Engineer: The target is a bacterial DNA-binding protein: MTLPLRPKTIGVMGSGKQPWPELAVPLGRALALAGFHLLTGGGQGAMTSVSEAFCAVPQRIGRSIGIVPTEAVGGMDDGDDGQTGVPATFRAMPGYPNPFVEVPILSPLPRHLPDAPPGTLSRNHINVLSSDAIVALPGNHGTRNEVGLAVHYGKPVILFGESEHFADMPASLVRTVSLDTVMDFVRTVR

The starting nanobody is: QVQLVESGGGLVQAGDSLRLSCAASGRTFSDYAMGWFRQALGKEREFVAVISYNGRLTYYTDSVKGRFTISRDNAKNTVYLQMNSLKPEDTAVYYCARARREGSVHNLAEESFAYWGQGTQVTVSS

Computed backbone of the complex, before any changes:
Amino acid sequence: MTLPLRPKTIGVMGSGKQPWPELAVPLGRALALAGFHLLTGGGQGAMTSVSEAFCAVPQRIGRSIGIVPTEAVGGMDDGDDGQTGVPATFRAMPGYPNPFVEVPILSPLPRHLPDAPPGTLSRNHINVLSSDAIVALPGNHGTRNEVGLAVHYGKPVILFGESEHFADMPASLVRTVSLDTVMDFVRTVR
Amino acid sequence: QVQLVESGGGLVQAGDSLRLSCAASGRTFSDYAMGWFRQALGKEREFVAVISYNGRLTYYTDSVKGRFTISRDNAKNTVYLQMNSLKPEDTAVYYCARARREGSVHNLAEESFAYWGQGTQVTVSS
């Protein structure tokens, strides 16, 4: 083989508050065993649960990647002080990344806000575009936004959990409670 | 350019079976998911079944689960829909479709499919 194969990156989107261990833990372990990279938003809840389970697998070839939201710190807006001011910089927001993000990627794009104008770029665009396929766990408005972006950009996405948790998602999207179905989905994505 | 030609439609009685076939042109058939949609008179076209490029994943609309089976033969560039225990509500024009993207299909909306056959009529009398 003249070039090494690159592991595919599987984005896992979900609640930043609820851990969903019955879904997230088996998923994280299965992705690690299958040799994928894991990508999350680096937050708490389900993102921590899936990342922790992923990282617990020994000798995996994939890494836990987090697209970390940032906040601007320092810097001066105005003319007189601009000559002596420190340029604004960005640092991870409090609570990010969770301890199981091995590769933090700092995003200067804003977090998704529910009231932002349509088409406003956010950190979620990076999450979605950087994923080869997406597994959505039960979540809130942030997860809904990421799924909507996946549909918009034609990124493969499957909904993992009971259908009732996805009632506000497009009816045409595939839903499953079967980890085997999720794993077959991610393995067939090209 | 891809051409899809459906066959096997007809008039049958409730409880009967039919097998639809869809022959696809081109050498890339084995790279793409294939699906069946149907459109009853006066209704929007709706998803029926899809099969991944390698045949390992299938999805069905709820009303046909357990009665319909999608399959494919990549050597013959053909996808099939075996329709058992047919009901009058299965009456529709059935369309074969090829996915826009290689691999499997995760969004079962019409927009995920780029090429469509002309359709074959299935009529189920009571």
């Amino acid at each position: 083989m003249t070039l090494p194969l690159r592991p595919k990156t599987i984005g896992v989107m979900g609640s930043g508050k609820q851990p969903w261990p019955e879904l997230a833990v088996p998923l994280g372990r299965a992705l690690a065993l299958a040799g994928f990279h894991l990508l999350t938003g680096g937050g708490q809840g389900a993102m921590t649960s899936v990342s922790e389970a992923f990282c617990a697998v020994p000798q995996r070839i994939g890494r836990s990647i987090g697209i970390v939201p940032t906040e601007a710190v320092g810097g001066m807006d105005d003319g007189d002080d601009g000559q002596t001011g420190v340029p604004a910089t960005f640092r991870a927001m409090p609570g990010y990344p969770n301890p199981f993000v091995e590769v933090p990627i700092l995003s200067p794009l804003p977090r998704h806000l529910p009231d932002a104008p349509p088409g406003t770029l956010s950190r979620n665009h990076i999450n979605v575009l950087s994923s080869d396929a997406i597994v959505a766990l039960p979540g809130n408005h942030g997860t809904r936004n990421e799924v909507g972006l996946a549909v918009h950009y034609g990124k493969p996405v499957i909904l993992f959990g009971e259908s009732e948790h996805f009632a506000d998602m497009p009816a045409s999207l595939v839903r499953t409670v079967s980890l085997d179905t999720v794993m077959d989905f991610v393995r067939t994505v090209r | 350019q891809v051409q899809l030609v459906e066959s096997g439609g007809g008039l049958v009685q409730a409880g009967d079976s039919l097998r639809l076939s869809c022959a696809a042109s081109g050498r890339t058939f084995s790279d793409y998911a294939m699906g069946w949609f149907r459109q009853a008179l006066g209704k929007e076209r709706e998803f029926v079944a899809v099969i991944s490029y390698n045949g390992r994943l299938t999805y069905y609309t709820d009303s046909v689960k357990g009665r319909f089976t999608i399959s494919r033969d990549n050597a013959k560039n053909t996808v099939y829909l075996q329709m058992n225990s047919l009901k009058p509500e299965d009456t529709a024009v059935y369309y074969c479709a090829r996915a826009r993207r290689e691999g499997s299909v995760h969004n079962l909306a019409e927009e995920s499919f780029a090429y469509w056959g002309q359709g074959t009529q299935v009529t189920v009398s009571s």

Where is the site?

Analyst: It spans the target's V151 to I158, the S172 to R175 loop, a helix bearing T181, D184, F185 and T188, and the tail ending at R190. Every structure and binding outcome here is computed, not measured. Numbering is sequential along each chain, and the template is the best design so far.

Engineer: I need a binder at least as good as the start. Does Y53S with S104V and H106F clear that bar?

Analyst: Yes, it is predicted to surpass it by far, and becomes the template. In CDR3, H106 rests on the target's P156 and F185, while F106 also reaches V151, G154, K155 and V157 and makes a backbone hydrogen bond with V174. V104 trades serine's hydrogen bond to T188 for contact with P156 and F185. In CDR2, S53 gives up tyrosine's contact with R190 and only grazes T188. Better nonpolar packing may explain the gain, but this design cannot apportion credit.

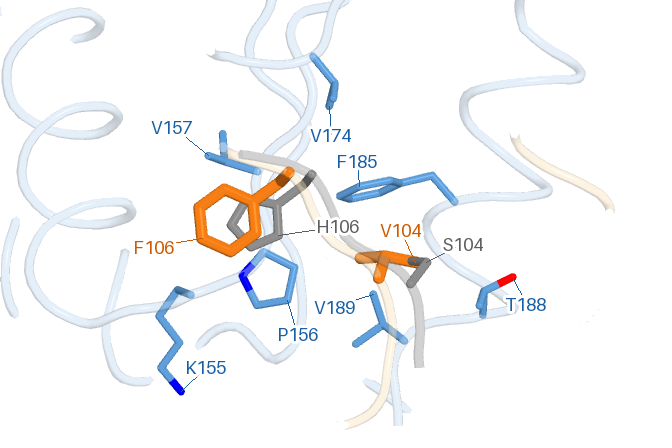
H106F and S104V, old side chains gray and new ones orange, with the target's P156, V174, F185 and T188 in blue. Here and below, any dashes link polar atoms that lie close in one sampled model; the description keeps to bonds found in a majority of the models.

Engineer: Where does R56Y with L57R and F106L land relative to the template?

Analyst: Far below it, with no reliable binding mode predicted. The mutations remove R56's salt bridge to the target's D184, put a charge where L57 meets F185, and replace the ring at 106. Any could be responsible.

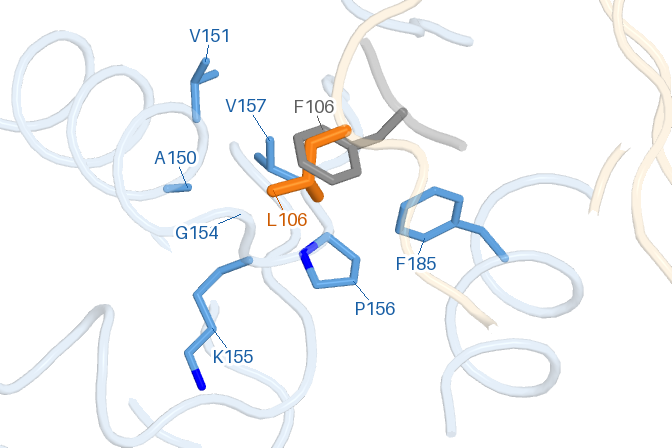
F106L overlaid on the template's pose, near the target's V151, P156 and F185.

Engineer: Where does R56K stand?

Analyst: Ahead of the template in predicted binding, so it is carried forward. CDR2's R56 forms a salt bridge with the target's D184, whereas lysine only brushes it. The contacts do not explain the gain.

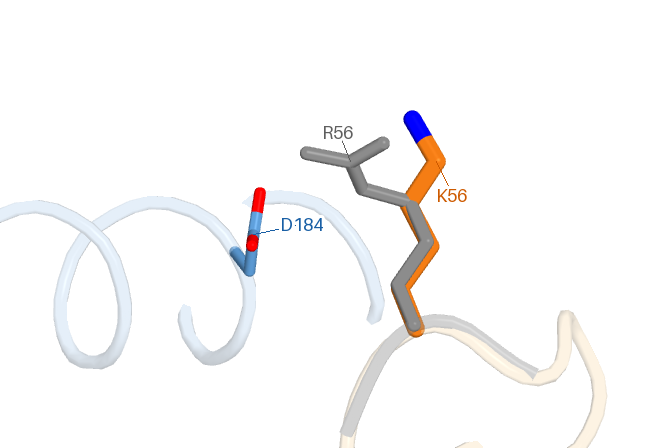
R56K beside the target's D184.

Engineer: I'm tempted to drop S53Y with V104S and F106H from the panel. Would I miss a better binder?

Analyst: No, predicted binding declines sharply. This restores the starting residues while keeping K56. Y53 again meets the target's T188 and R190, S104 hydrogen-bonds to T188, and H106 and R101 bond to the backbone of K155 and G154, respectively. But 104 loses F185, 106 loses V151 and G154, and the binder's N54 loses its bond to T188. The new hydrogen bonds apparently cannot compensate.

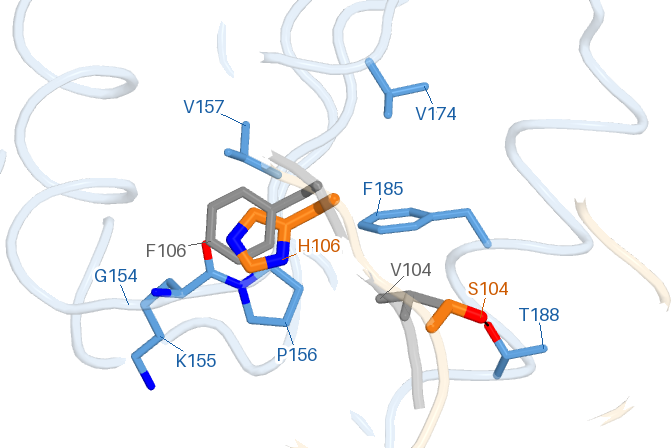
F106H and V104S near the target's K155, P156, F185 and T188.

Engineer: Imagine the template differing only by D31S. How would its affinity compare?

Analyst: Much lower, by prediction. CDR1's D31 forms a salt bridge with the target's R190. Short, neutral serine makes no lasting contact, and N54's bond to T188 disappears too. The charge pair probably steadies this edge of the interface.

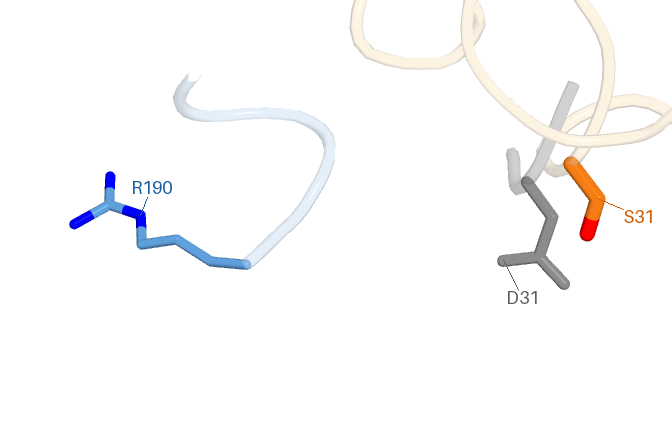
D31S beside the target's R190.

Engineer: Does V104G match or beat the template?

Analyst: No, it is predicted to fall far short, with no dependable placement. V104 lies against the target's F185 and T188. Glycine removes that nonpolar side chain and may also loosen CDR3.

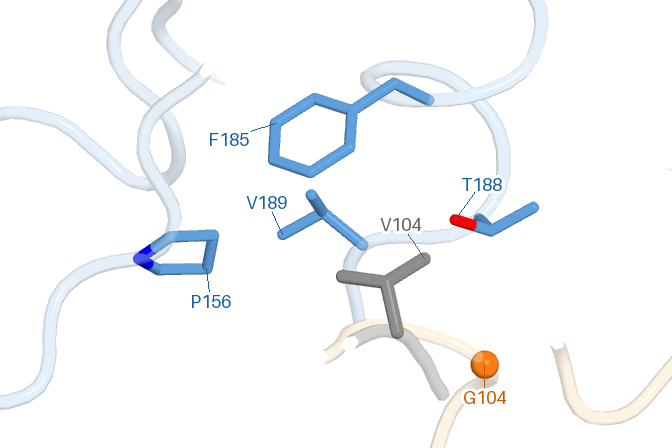
V104G near the target's P156, F185 and T188.

Engineer: Where does L57I land?

Analyst: Below the template in the predictions. Both side chains touch the target's D184 and F185 from CDR2, so the contacts leave the loss unexplained. Isoleucine branches closer to the backbone and may fit less comfortably.

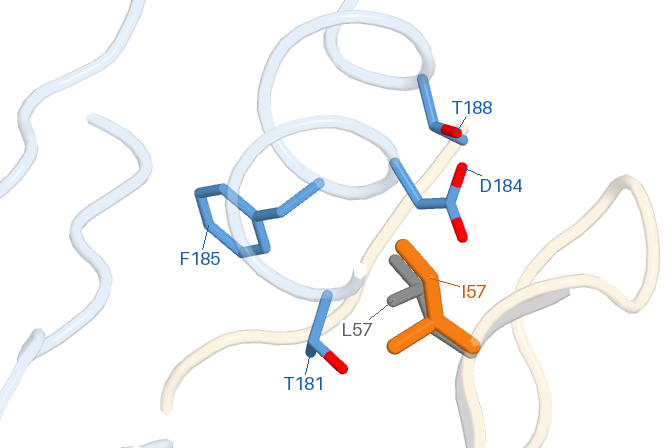
L57I against the target's D184 and F185.

Engineer: Would you tell me where N54Y stands?

Analyst: Far behind the template, with no trustworthy complex predicted. CDR2's N54 hydrogen-bonds to the target's T188. Tyrosine replaces that compact amide with a ring that may be too bulky.

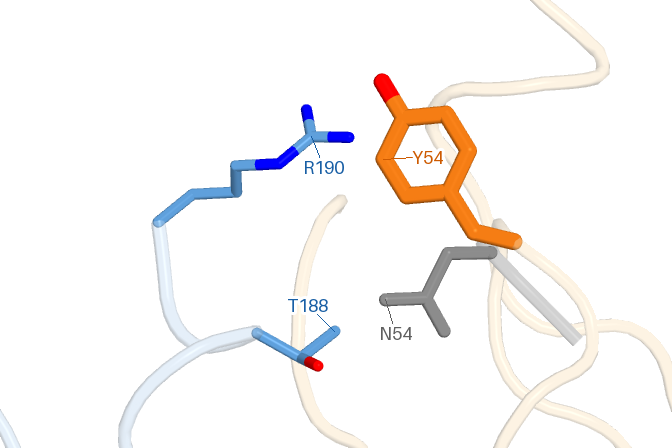
N54Y overlaid on the template's pose, near the target's T188 and R190.

Engineer: If I drop E102R, do I miss a better binder?

Analyst: No, expected binding falls steeply, and the placement becomes uncertain. CDR3's E102 forms a salt bridge with the target's R190. Reversing the charge plausibly turns attraction into repulsion.

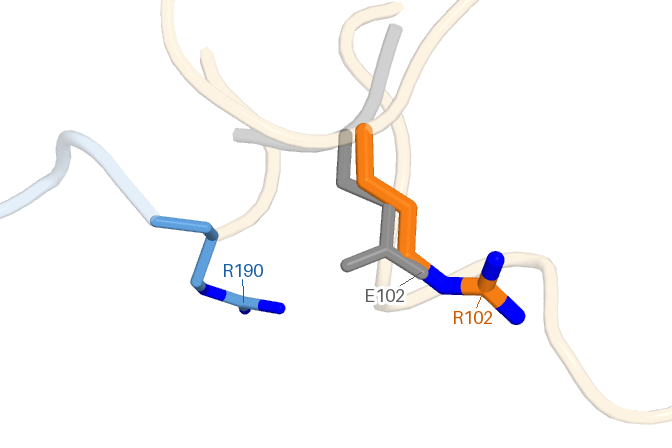
E102R overlaid on the template's pose, beside the target's R190.

Engineer: Suppose the template carries L57P, Y59F and N107K. How would affinity compare?

Analyst: Predicted affinity is much lower, without a settled binding mode. In the template, L57 meets the target's D184 and F185, CDR2's Y59 touches V174, and CDR3's N107 hydrogen-bonds to S172 and rests on L173. Proline could distort the backbone and lysine could forfeit that bond, but the effects are inseparable here.

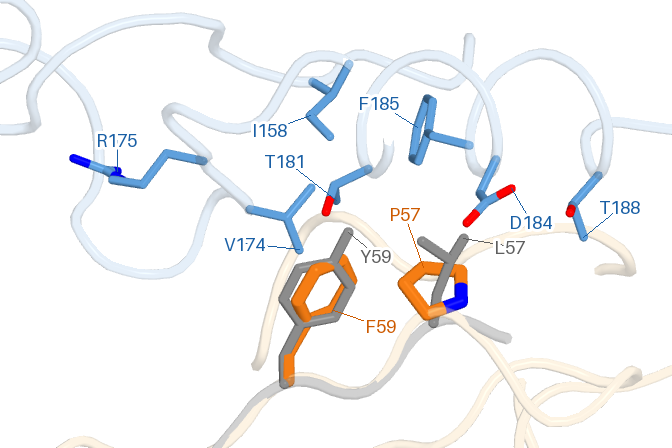
Y59F and L57P overlaid on the template's pose, near the target's V174, D184 and F185.

Engineer: Is Y59G with G103R and F106V at least as good as the template?

Analyst: No, it falls far short in the modelling, which cannot place it reliably. It strips away the rings that meet the target's V174 and the P156 region, and adds a positive charge where CDR3's G103 skims T188 and R190. Each is a plausible cost.

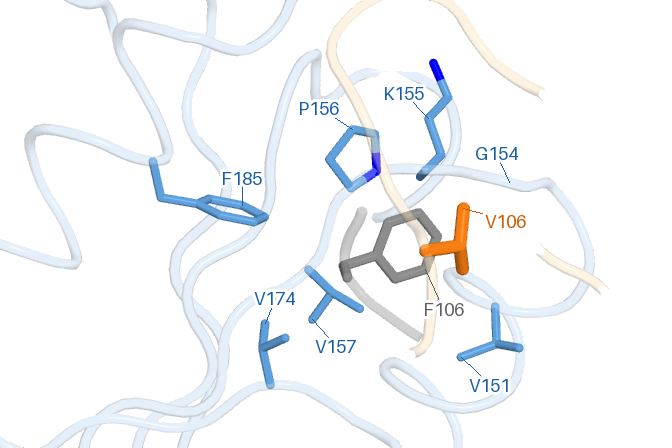
F106V overlaid on the template's pose, near the target's V151, P156 and F185.

Engineer: Where does R101D with E102R and F106H land?

Analyst: Far below the template by prediction, and the binder shifts. Position 101 leaves the target's G154, and 102 loses R190. H106 keeps P156 and F185 and bonds to T188, but loses the rest of phenylalanine's contacts. The binder's Y59 gains T181 and its D62 bonds to S163, while N54 lets go of T188 and both L57 and V104 leave F185. No single mutation can be blamed.

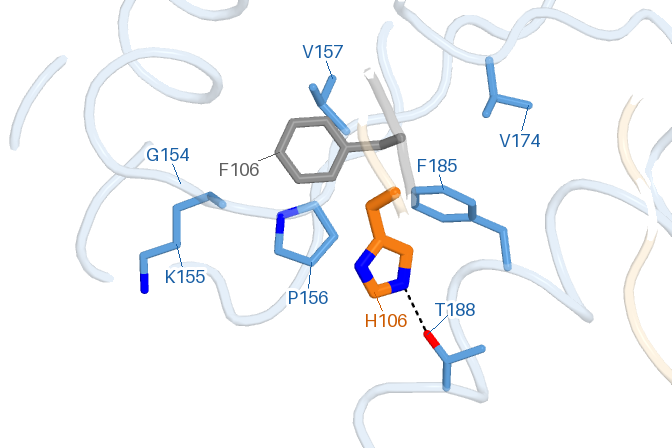
F106H near the target's P156, F185 and T188.

Engineer: Where does F106H stand on its own?

Analyst: Far behind in predicted binding, with no credible docked arrangement. This isolates position 106, where phenylalanine nestles among the target's V151, P156, V157 and F185. Smaller, more polar histidine probably suits that largely nonpolar pocket poorly.

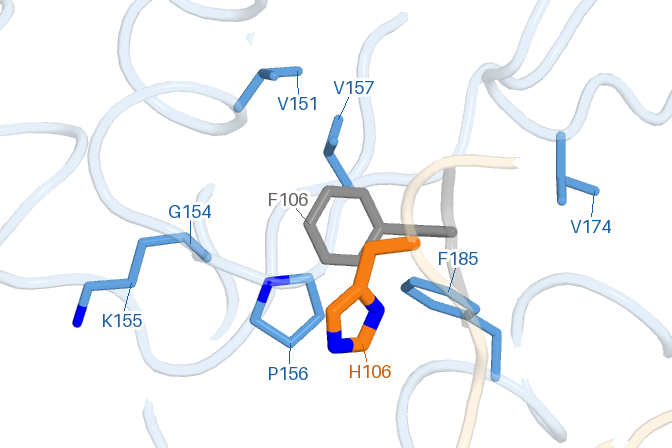
F106H among the target's V151, P156, V157 and F185.

Engineer: Would leaving out G103W mean missing a better binder?

Analyst: No, modelled binding drops heavily, and no clear complex emerges. G103 only skims the target's T188 and R190, but light contact need not mean spare room. Tryptophan may clash, or the loop may need glycine's flexibility.

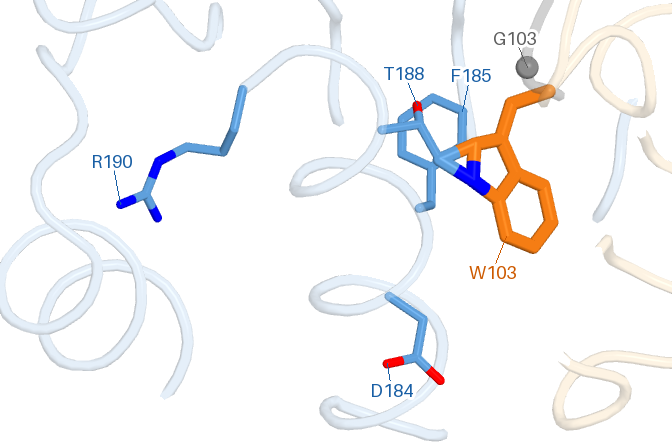
G103W near the target's F185, T188 and R190.

Engineer: Imagine the template with S30F, D31N and L57V. How would affinity compare?

Analyst: It is predicted to be much lower, with the placement unresolved. CDR1's S30 has no persistent target contact, N31 lacks the charge that pairs with the target's R190, and valine shortens the side chain facing D184 and F185. The latter two echo D31S and L57I, though neither is isolated here.

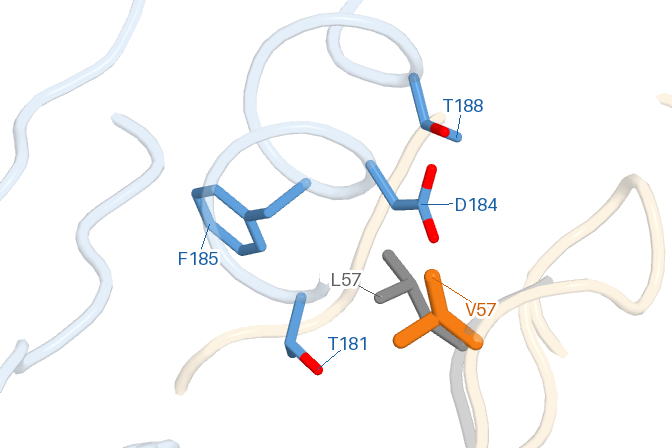
L57V overlaid on the template's pose, near the target's D184 and F185.

Engineer: Does Y59Q with N107W and L108T reach the template's level?

Analyst: No, the prediction falls far short and offers no firm binding mode. All three positions face the target's S172 to V174 stretch: Y59 touches V174, N107 bonds to S172, and CDR3's L108 contacts both while making a backbone hydrogen bond with S172. Added bulk at 107 or reduced nonpolar surface at 59 and 108 could disrupt that fit.

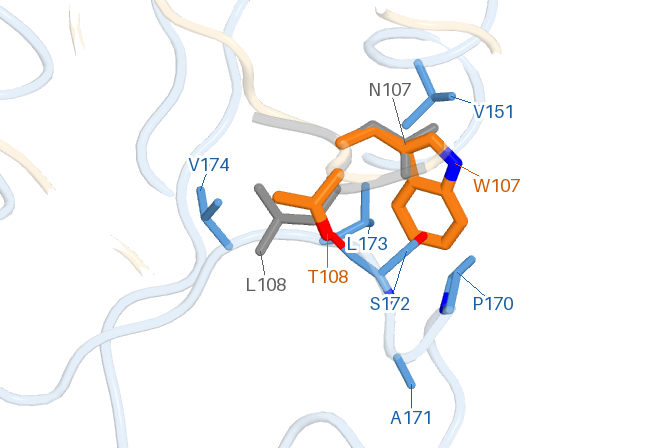
N107W and L108T overlaid on the template's pose, near the target's S172, L173 and V174.

Engineer: Which design is best overall?

Analyst: The one carrying Y53S, R56K, S104V and H106F. It is predicted to bind far better than the start, with a confidently modelled interface.

Its sequence is: QVQLVESGGGLVQAGDSLRLSCAASGRTFSDYAMGWFRQALGKEREFVAVISSNGKLTYYTDSVKGRFTISRDNAKNTVYLQMNSLKPEDTAVYYCARARREGVVFNLAEESFAYWGQGTQVTVSS

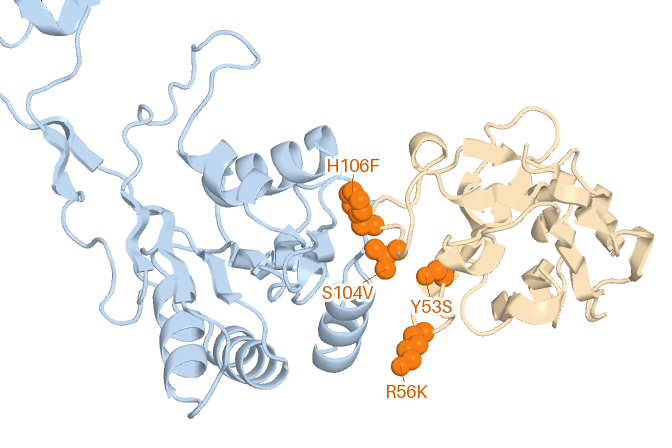
The final complex, target pale blue and binder pale orange, with side chains that differ from the start as orange spheres.

Engineer: What does this target want from a binder?

Analyst: The predictions favor a nonpolar center: phenylalanine at binder position 106 among the target's V151, P156, V157 and F185, with valine at 104 and leucine at 57 also against F185. At the edge, they favor acidic side chains at 31 and 102 for the target's R190, asparagine at 54 for T188, and glycine at 103. Lysine is preferred to arginine at 56, for unclear reasons. The binder's Y59, N107 and L108 hold the S172 to V174 stretch, though they are only changed in combinations. The predictions argue against losing or reversing the charges facing R190, large rings at 54 or 103, glycine at 104, isoleucine at 57 and histidine at 106.